User: The target is a DUF1508 domain-containing protein from Amycolatopsis: MKREPRFQLVRTAPDRVHWRLLGGNNASLGAAATDFARVDDCLAAIGWLRAHLDEPAVEFAHASGGRWRWRLRAADGPVAVATHAYGRRIEAQRGLDRFRSAVAAADTARDVETIVDWRTKYRANSRPAQ

The starting nanobody, numbered sequentially along its chain, is: QVQLQESGGGLVQPGGSLRLSCSASGSLSDFYSVGWYRQALGKQRELVANIVFAARPNYIDSVKGRFTISRDNAKNMVYLQMNSLKPEDTAVYFCNARRFSFDDPDERIDYWGQGTQVTVSS

The two are predicted to dock like this:
């Protein structure tokens, strides 16, 4: 049973929303590397990503424990990140390829689903987040 | 790790202007959100303005048209131009930068400056 890839909006606070891209088995292929104050801003960011899919720089972050994540970066900040940590860099590249294919396949904006989830983690370097 | 340092606060008369600056010890290009919060005595810290990727700058209603946020990634600076200041703008102003955690995709990491006092005396 395969579903079309789709963007899912996630609300983590009354004034904070981000997106996830879900694959055909509801696996999260990637997510926004930001939180938006408004749903309209989040939708605009999805539109930007679709229109500029190959323009962001690709980075592979090597976290502690030998795991890899891909990240897409535009000139003014990160755009999208892997939701899965991979054991090898080549697997992270393959994960990015699946993400890009899913973005291309999910370019019908009418298929975007909204889910409210008010729980997310925030860590402050010096003070708690509000 | 990045450290944020605010400057430009002070005492000003109503109707006056101040420009706050926030200096980062490292690149701000890794941060998806940079912004200014304020905390008046006895109140909760509140957002004033922020810049996020692919969105216009966001402002709370009480400062729209009076305050302008900007960033200079080459200099690792964030600015808040505050015009037409009112006594209600009196607060400690904090610079904030937020990034994604590479270790946990559900985690957000906030960096805060120590704050700069803005006082608008009648």
């Amino acid at each position: 049973m395969k579903r079309e890839p789709r963007f899912q909006l996630v609300r983590t606070a009354p004034d904070r929303v981000h997106w996830r891209l879900l694959g055909g088995n509801n696996a999260s292929l990637g997510a926004a590397a930001t939180d938006f104050a408004r749903v309209d801003d989040c939708l605009a960011a999805i539109g930007w990503l679709r229109a500029h899919l190959d323009e962001p720089a690709v980075e592979f972050a090597h976290a502690s424990g030998g795991r890899w994540r891909w990240r897409l970066r535009a000139a003014d900040g990160p755009v999208a990140v892997a939701t899965h940590a991979y054991g090898r860099r080549i697997e992270a590249q393959r994960g990015l390829d699946r993400f890009r294919s899913a973005v291309a396949a999910a370019d019908t904006a009418r298929d975007v689903e909204t889910i409210v989830d008010w729980r997310t983690k925030y860590r402050a370097n010096s003070r708690p987040a509000q | 790790q990045v450290q944020l340092q605010e400057s430009g606060g002070g005492l000003v008369q109503p109707g006056g202007s101040l420009r706050l600056s926030c200096s980062a010890s490292g690149s701000l290009s890794d941060f998806y959100s940079v912004g200014w919060y304020r905390q008046a005595l006895g109140k909760q810290r509140e957002l004033v303005a922020n810049i996020v990727f692919a969105a216009r700058p966001n402002y709370i209603d009480s400062v729209k048209g009076r305050f302008t946020i900007s960033r200079d990634n080459a200099k690792n600076m964030v600015y808040l131009q505050m015009n037409s200041l009112k006594p209600e703008d009196t607060a400690v102003y904090f610079c904030n930068a937020r990034r994604f955690s590479f270790d946990d995709p559900d985690e957000r990491i906030d960096y805060w400056g120590q704050g700069t006092q803005v006082t608008v005396s009648s």

Expert: All structures and binding effects here are model predictions, and experiments might show something different.

User: What does D104P do in the first round?

Expert: It is predicted to impair binding. In the binder's CDR3, D104 forms a salt bridge with target K121. Proline removes that charge and restricts the backbone, either of which may explain why the variant has no reliable pose.

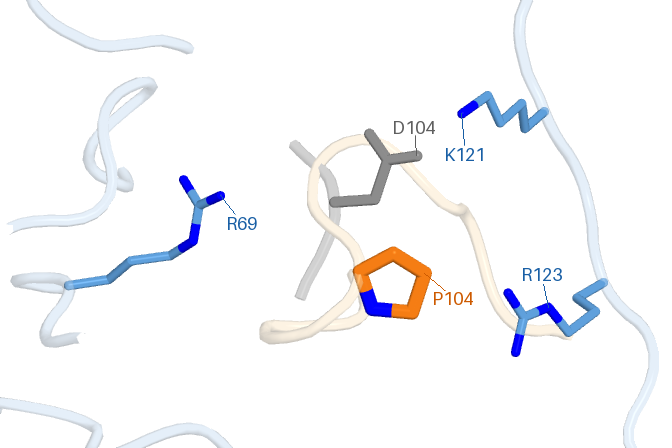
D104P overlaid on the baseline's pose, with the old side chain gray, the new one orange and target R69, K121 and R123 blue. Throughout, dashed lines are the polar contacts of just the one model drawn; the discussion ignores those that don't recur across predictions.

User: And D30K, in CDR1?

Expert: Predicted affinity falls. D30 forms salt bridges with target R71 and R73, which would probably repel a lysine. The variant's placement is uncertain.

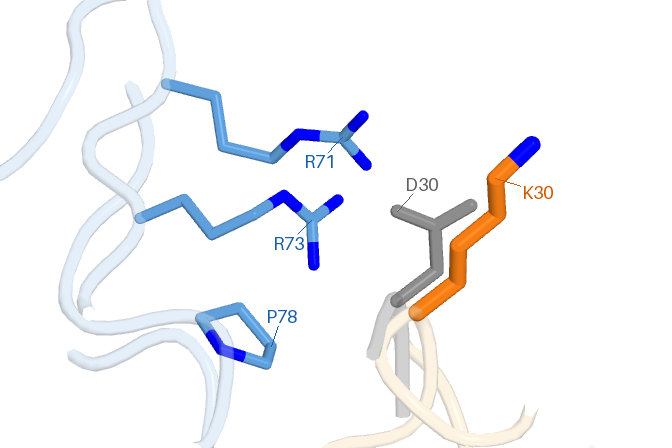
D30K beside target R71, R73 and P78.

User: What about F31I, D103N and R108D together?

Expert: They rank worse, with no dependable pose. Binder F31 and D103 only graze the target, whereas R108 forms a salt bridge with target D35. Reversing that charge is a plausible cause, though untested alone.

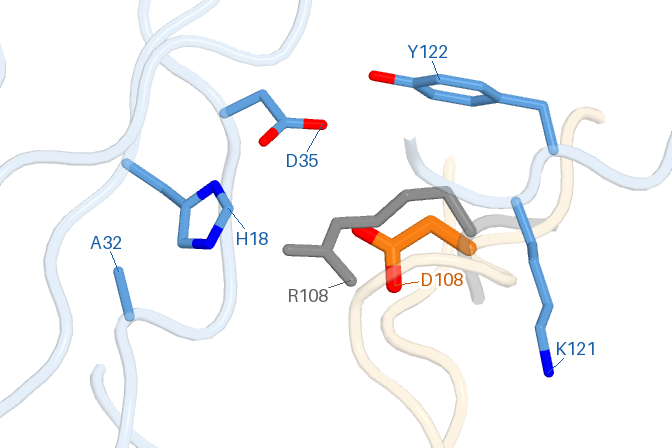
R108D overlaid on the baseline's pose, near target D35, K121 and Y122.

User: How do P105E, E107D and R108D fare?

Expert: This set is expected to hurt. Binder P105 rests against target R69 and T83, E107 pairs with target R123, and R108 with D35. The mutations disturb all three CDR3 positions, and without a trustworthy pose their effects cannot be separated.

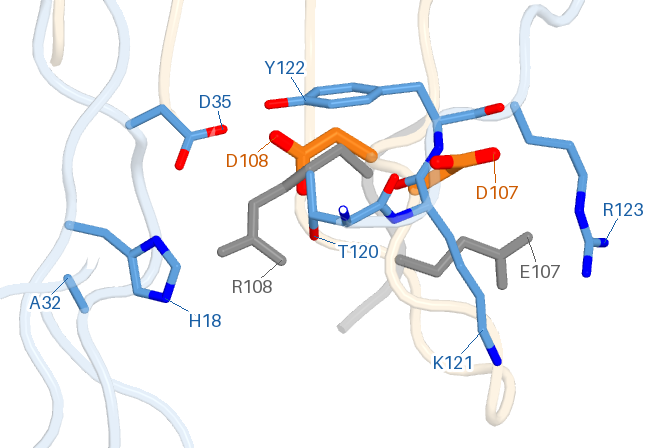
R108D and E107D overlaid on the baseline's pose, near target D35, K121 and R123.

User: What happens with D30Y, R98Y and D110Q?

Expert: They are predicted to diminish binding. Replacing binder R98 removes a positive charge near target R16, but replacing D30 gives up its salt bridges. D110 bonds to target R123 and N125 through its backbone. No clear pose emerges to show which change matters.

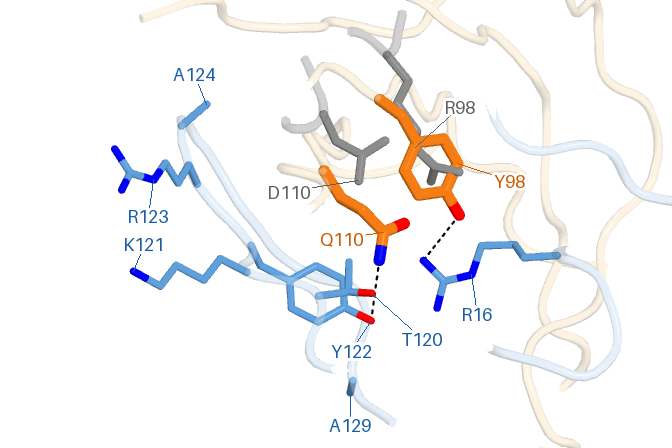
D110Q and R98Y near target R16, Y122 and R123.

User: And D30Y with F100P and F102W?

Expert: Predicted affinity rises, and this becomes the baseline. Y30 lies against target R73 in place of the salt bridges. In CDR3, P100 touches target A33, where phenylalanine touched V81. W102 keeps the packing on target A61 and R71. Aromatic rings suit arginine's flat, charged end, which may help, but no mutation earns the credit alone.

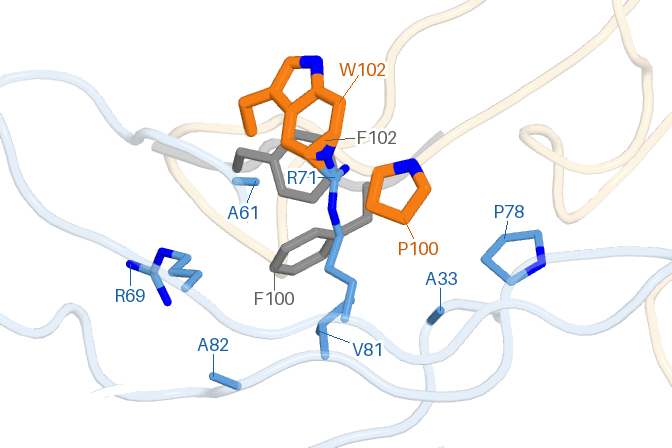
F102W and F100P near target A33, A61, R71 and V81.

User: From there, what do Y30D and W102Q do?

Expert: The pair ranks far worse, and its pose is unresolved. It removes the rings lying against target R73 and R71. Restoring aspartate at binder position 30 does not compensate, suggesting that at least one ring matters.

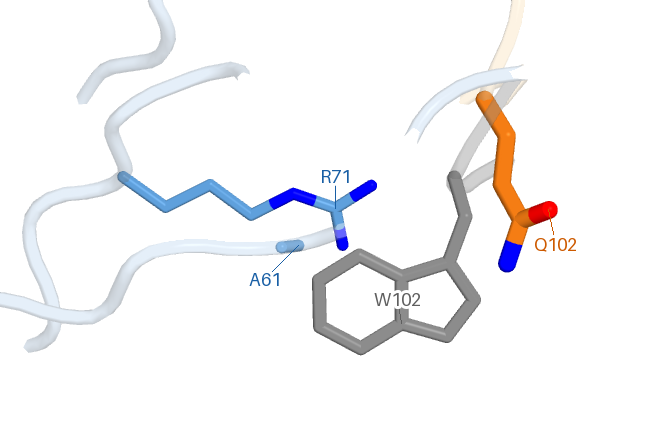
W102Q beside target A61 and R71.

User: What about P100K alone?

Expert: It is predicted to boost binding greatly and becomes the baseline. Proline only packed against target A33. Lysine lies along A33 and T34, hydrogen-bonds to the A32 backbone and forms a salt bridge with D35. Its long, positively tipped chain seems well matched to this stretch. Binder Y30 also gains a hydrogen bond to target R73.

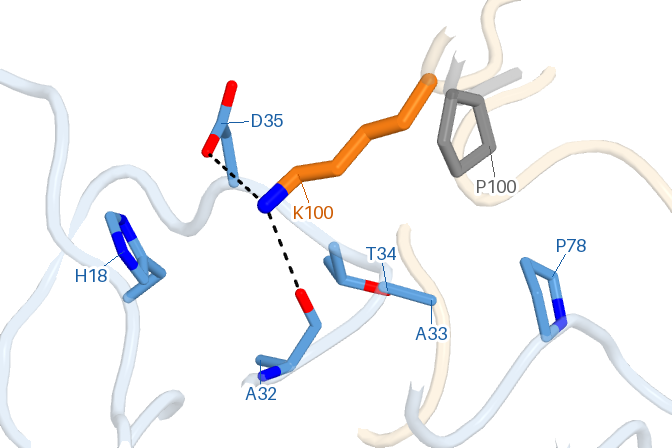
P100K beside target A32, A33, T34 and D35.

User: How do F31P and K100N compare?

Expert: Predicted affinity falls sharply, with no reliable placement. Asparagine is short and neutral, so it cannot keep the salt bridge to target D35. Binder F31 only brushes target G77 and P78, but proline could also distort CDR1.

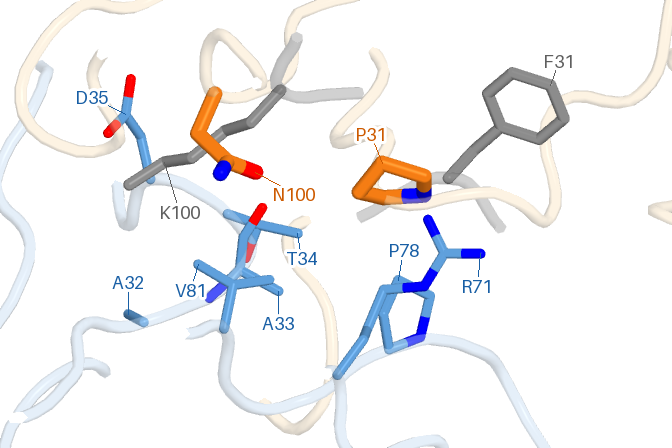
K100N and F31P near target A32, D35 and P78.

User: What does S29G do?

Expert: It ranks worse. In CDR1, S29 hydrogen-bonds to target R73 and sits against R73 and A75, while glycine makes only glancing contact. Binder Y30 loses its hydrogen bond to R73 too, so the serine may steady the loop. A new bond from binder N58 to target R38 does not offset this.

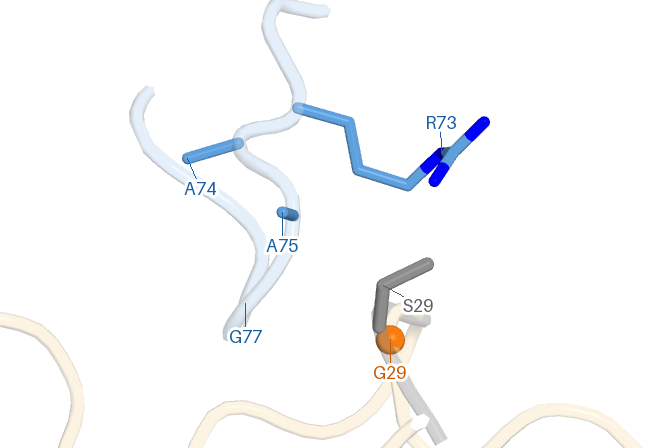
S29G near target R73, A75 and G77.

User: And V52I, D106N and I109V?

Expert: They are expected to hurt considerably. In CDR2, I52 touches target F36 as valine did. N106 gains a backbone hydrogen bond to target R16, and binder position 109 still has no steady contact. Elsewhere, binder Y30 loses its bond to target R73, and S29 and R108 lose some packing. These shifts do not clearly explain so large a drop.

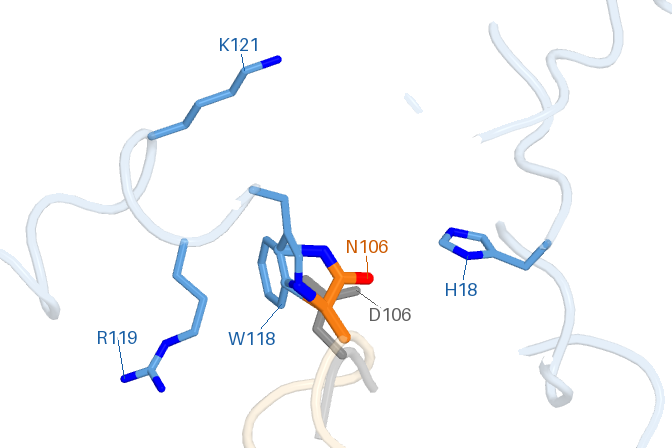
D106N near target H18, W118, R119 and K121.

User: What about S29K, Y32W and I109V?

Expert: The variant ranks far worse and cannot be placed with confidence. Lysine brings a positive charge toward target R73. Binder Y32 fits against target A33, T34, D35 and P78 and hydrogen-bonds to D35, whereas tryptophan is bulkier and lacks the hydroxyl. Either could be responsible, as could I109V, despite having no steady contact to lose.

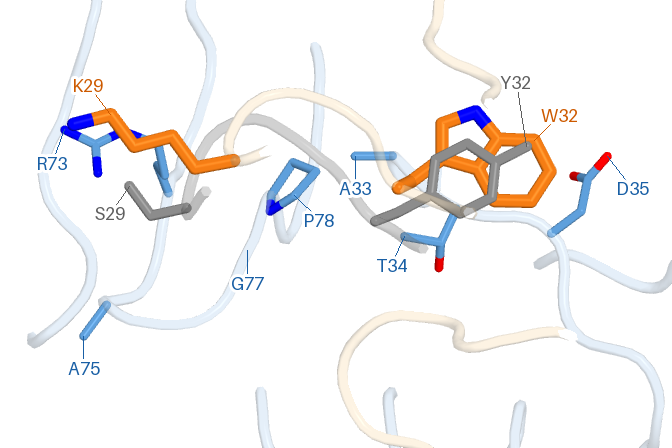
Y32W and S29K near target D35, R73 and P78.

User: How do W102F and R108Y fare?

Expert: Predicted affinity falls steeply. F102 keeps tryptophan's contacts with target A61, R69 and R71. Binder R108, which in this baseline sits against the like-charged target R16, gives way to a tyrosine that hydrogen-bonds to target D35 and packs against T120 and Y122. These contacts look favorable and leave the loss unexplained.

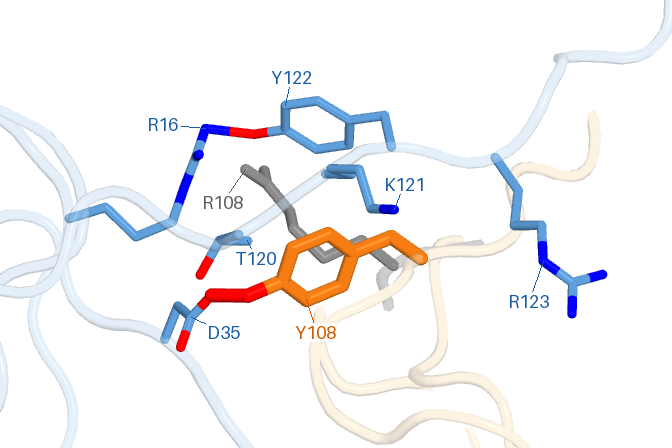
R108Y near target R16, D35, T120 and Y122.

User: And Y30F, E107D and I109T?

Expert: They are predicted to impair binding severely, leaving the pose uncertain. Phenylalanine lacks the hydroxyl with which binder Y30 can bond to target R73. That may contribute, but the two CDR3 mutations could alter the loop's shape, even though neither position touches the target steadily.

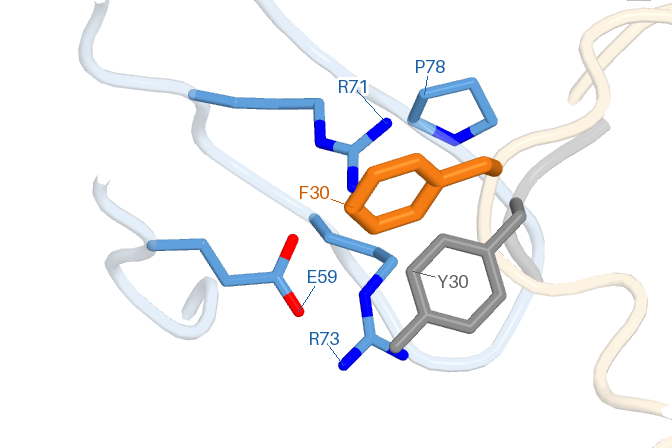
Y30F overlaid on the baseline's pose, near target E59, R71 and R73.

User: What do S29T, K100M and R108D do?

Expert: They rank far worse, without a credible pose. Methionine has roughly lysine's reach but no charge for target D35. Threonine adds a branch beside target R73, and aspartate might attract target R16 but reverses another CDR3 charge. The lost salt bridge is a likely contributor, though not isolated.

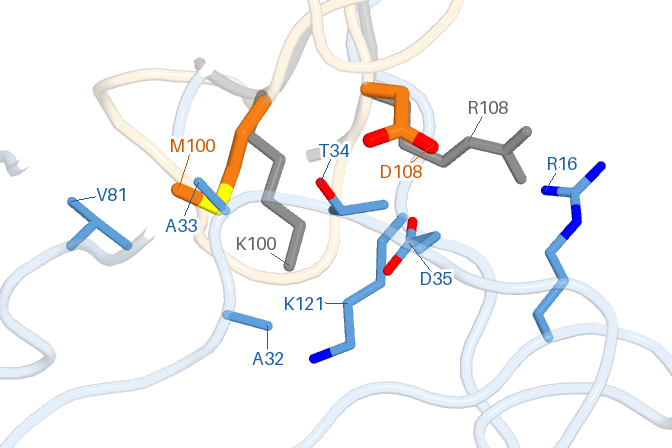
K100M and R108D overlaid on the baseline's pose, near target R16, A32 and D35.

User: What about A54L and S101D?

Expert: The pair is predicted to improve binding and becomes the baseline. In CDR2, A54 touches target A45, while leucine reaches both A45 and W48, plausibly covering more of this hydrophobic helical surface. Binder F53 shifts from target W48 and V79 toward P78. Position 101 has no steady contact before or after, but an indirect contribution remains possible.

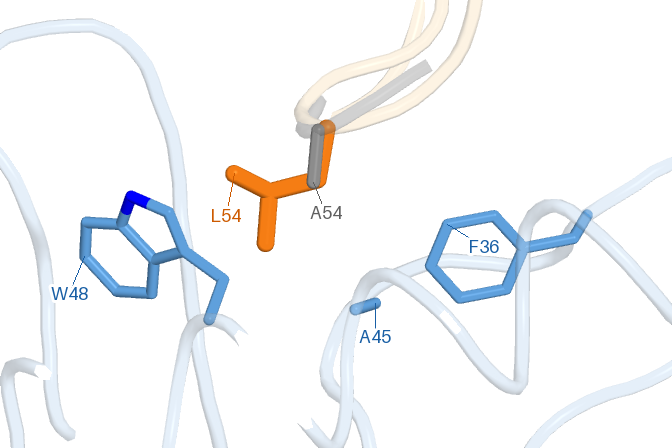
A54L beside target F36, A45 and W48.

User: Which design ranks best overall?

Expert: That last baseline, which carries D30Y, A54L, F100K, S101D and F102W. It ranks far better than the start and has a confidently predicted interface.

Its sequence is: QVQLQESGGGLVQPGGSLRLSCSASGSLSYFYSVGWYRQALGKQRELVANIVFLARPNYIDSVKGRFTISRDNAKNMVYLQMNSLKPEDTAVYFCNARRKDWDDPDERIDYWGQGTQVTVSS

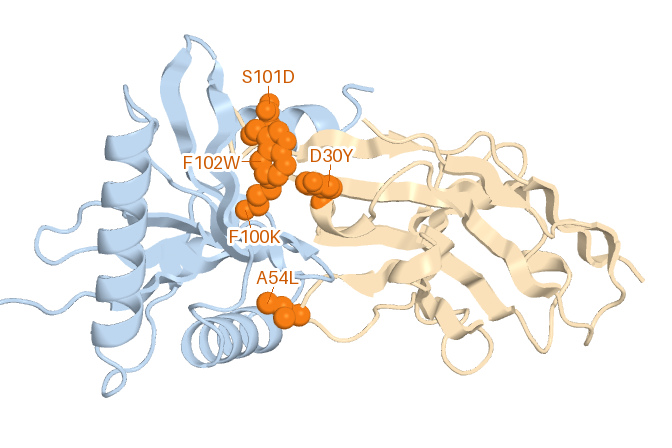
The final complex, with the target pale blue, the binder pale orange and side chains that differ from the start as orange spheres.

User: So what does this target want from a binder?

Expert: Along target A32 to D35, the predictions most clearly favor a long, positive side chain, lysine at binder position 100, with binder Y32 also bonding to D35. At target R71 and R73, they favor the rings of binder W102 and Y30 and the small, polar S29. The hydrophobic surface around target F36, A45, W48 and P78 suits the nonpolar CDR2 residues V52, F53, L54 and A55. Binder D103 and E107 add polar contacts with target S64 and K121, though neither is tested alone.

The predictions disfavor lysine at binder position 30, glycine at 29 and proline at 104. Every variant that replaces K100 or R108 also ranks worse, although each carries other mutations, so both are best retained. Extra contacts alone do not guarantee a better predicted binder.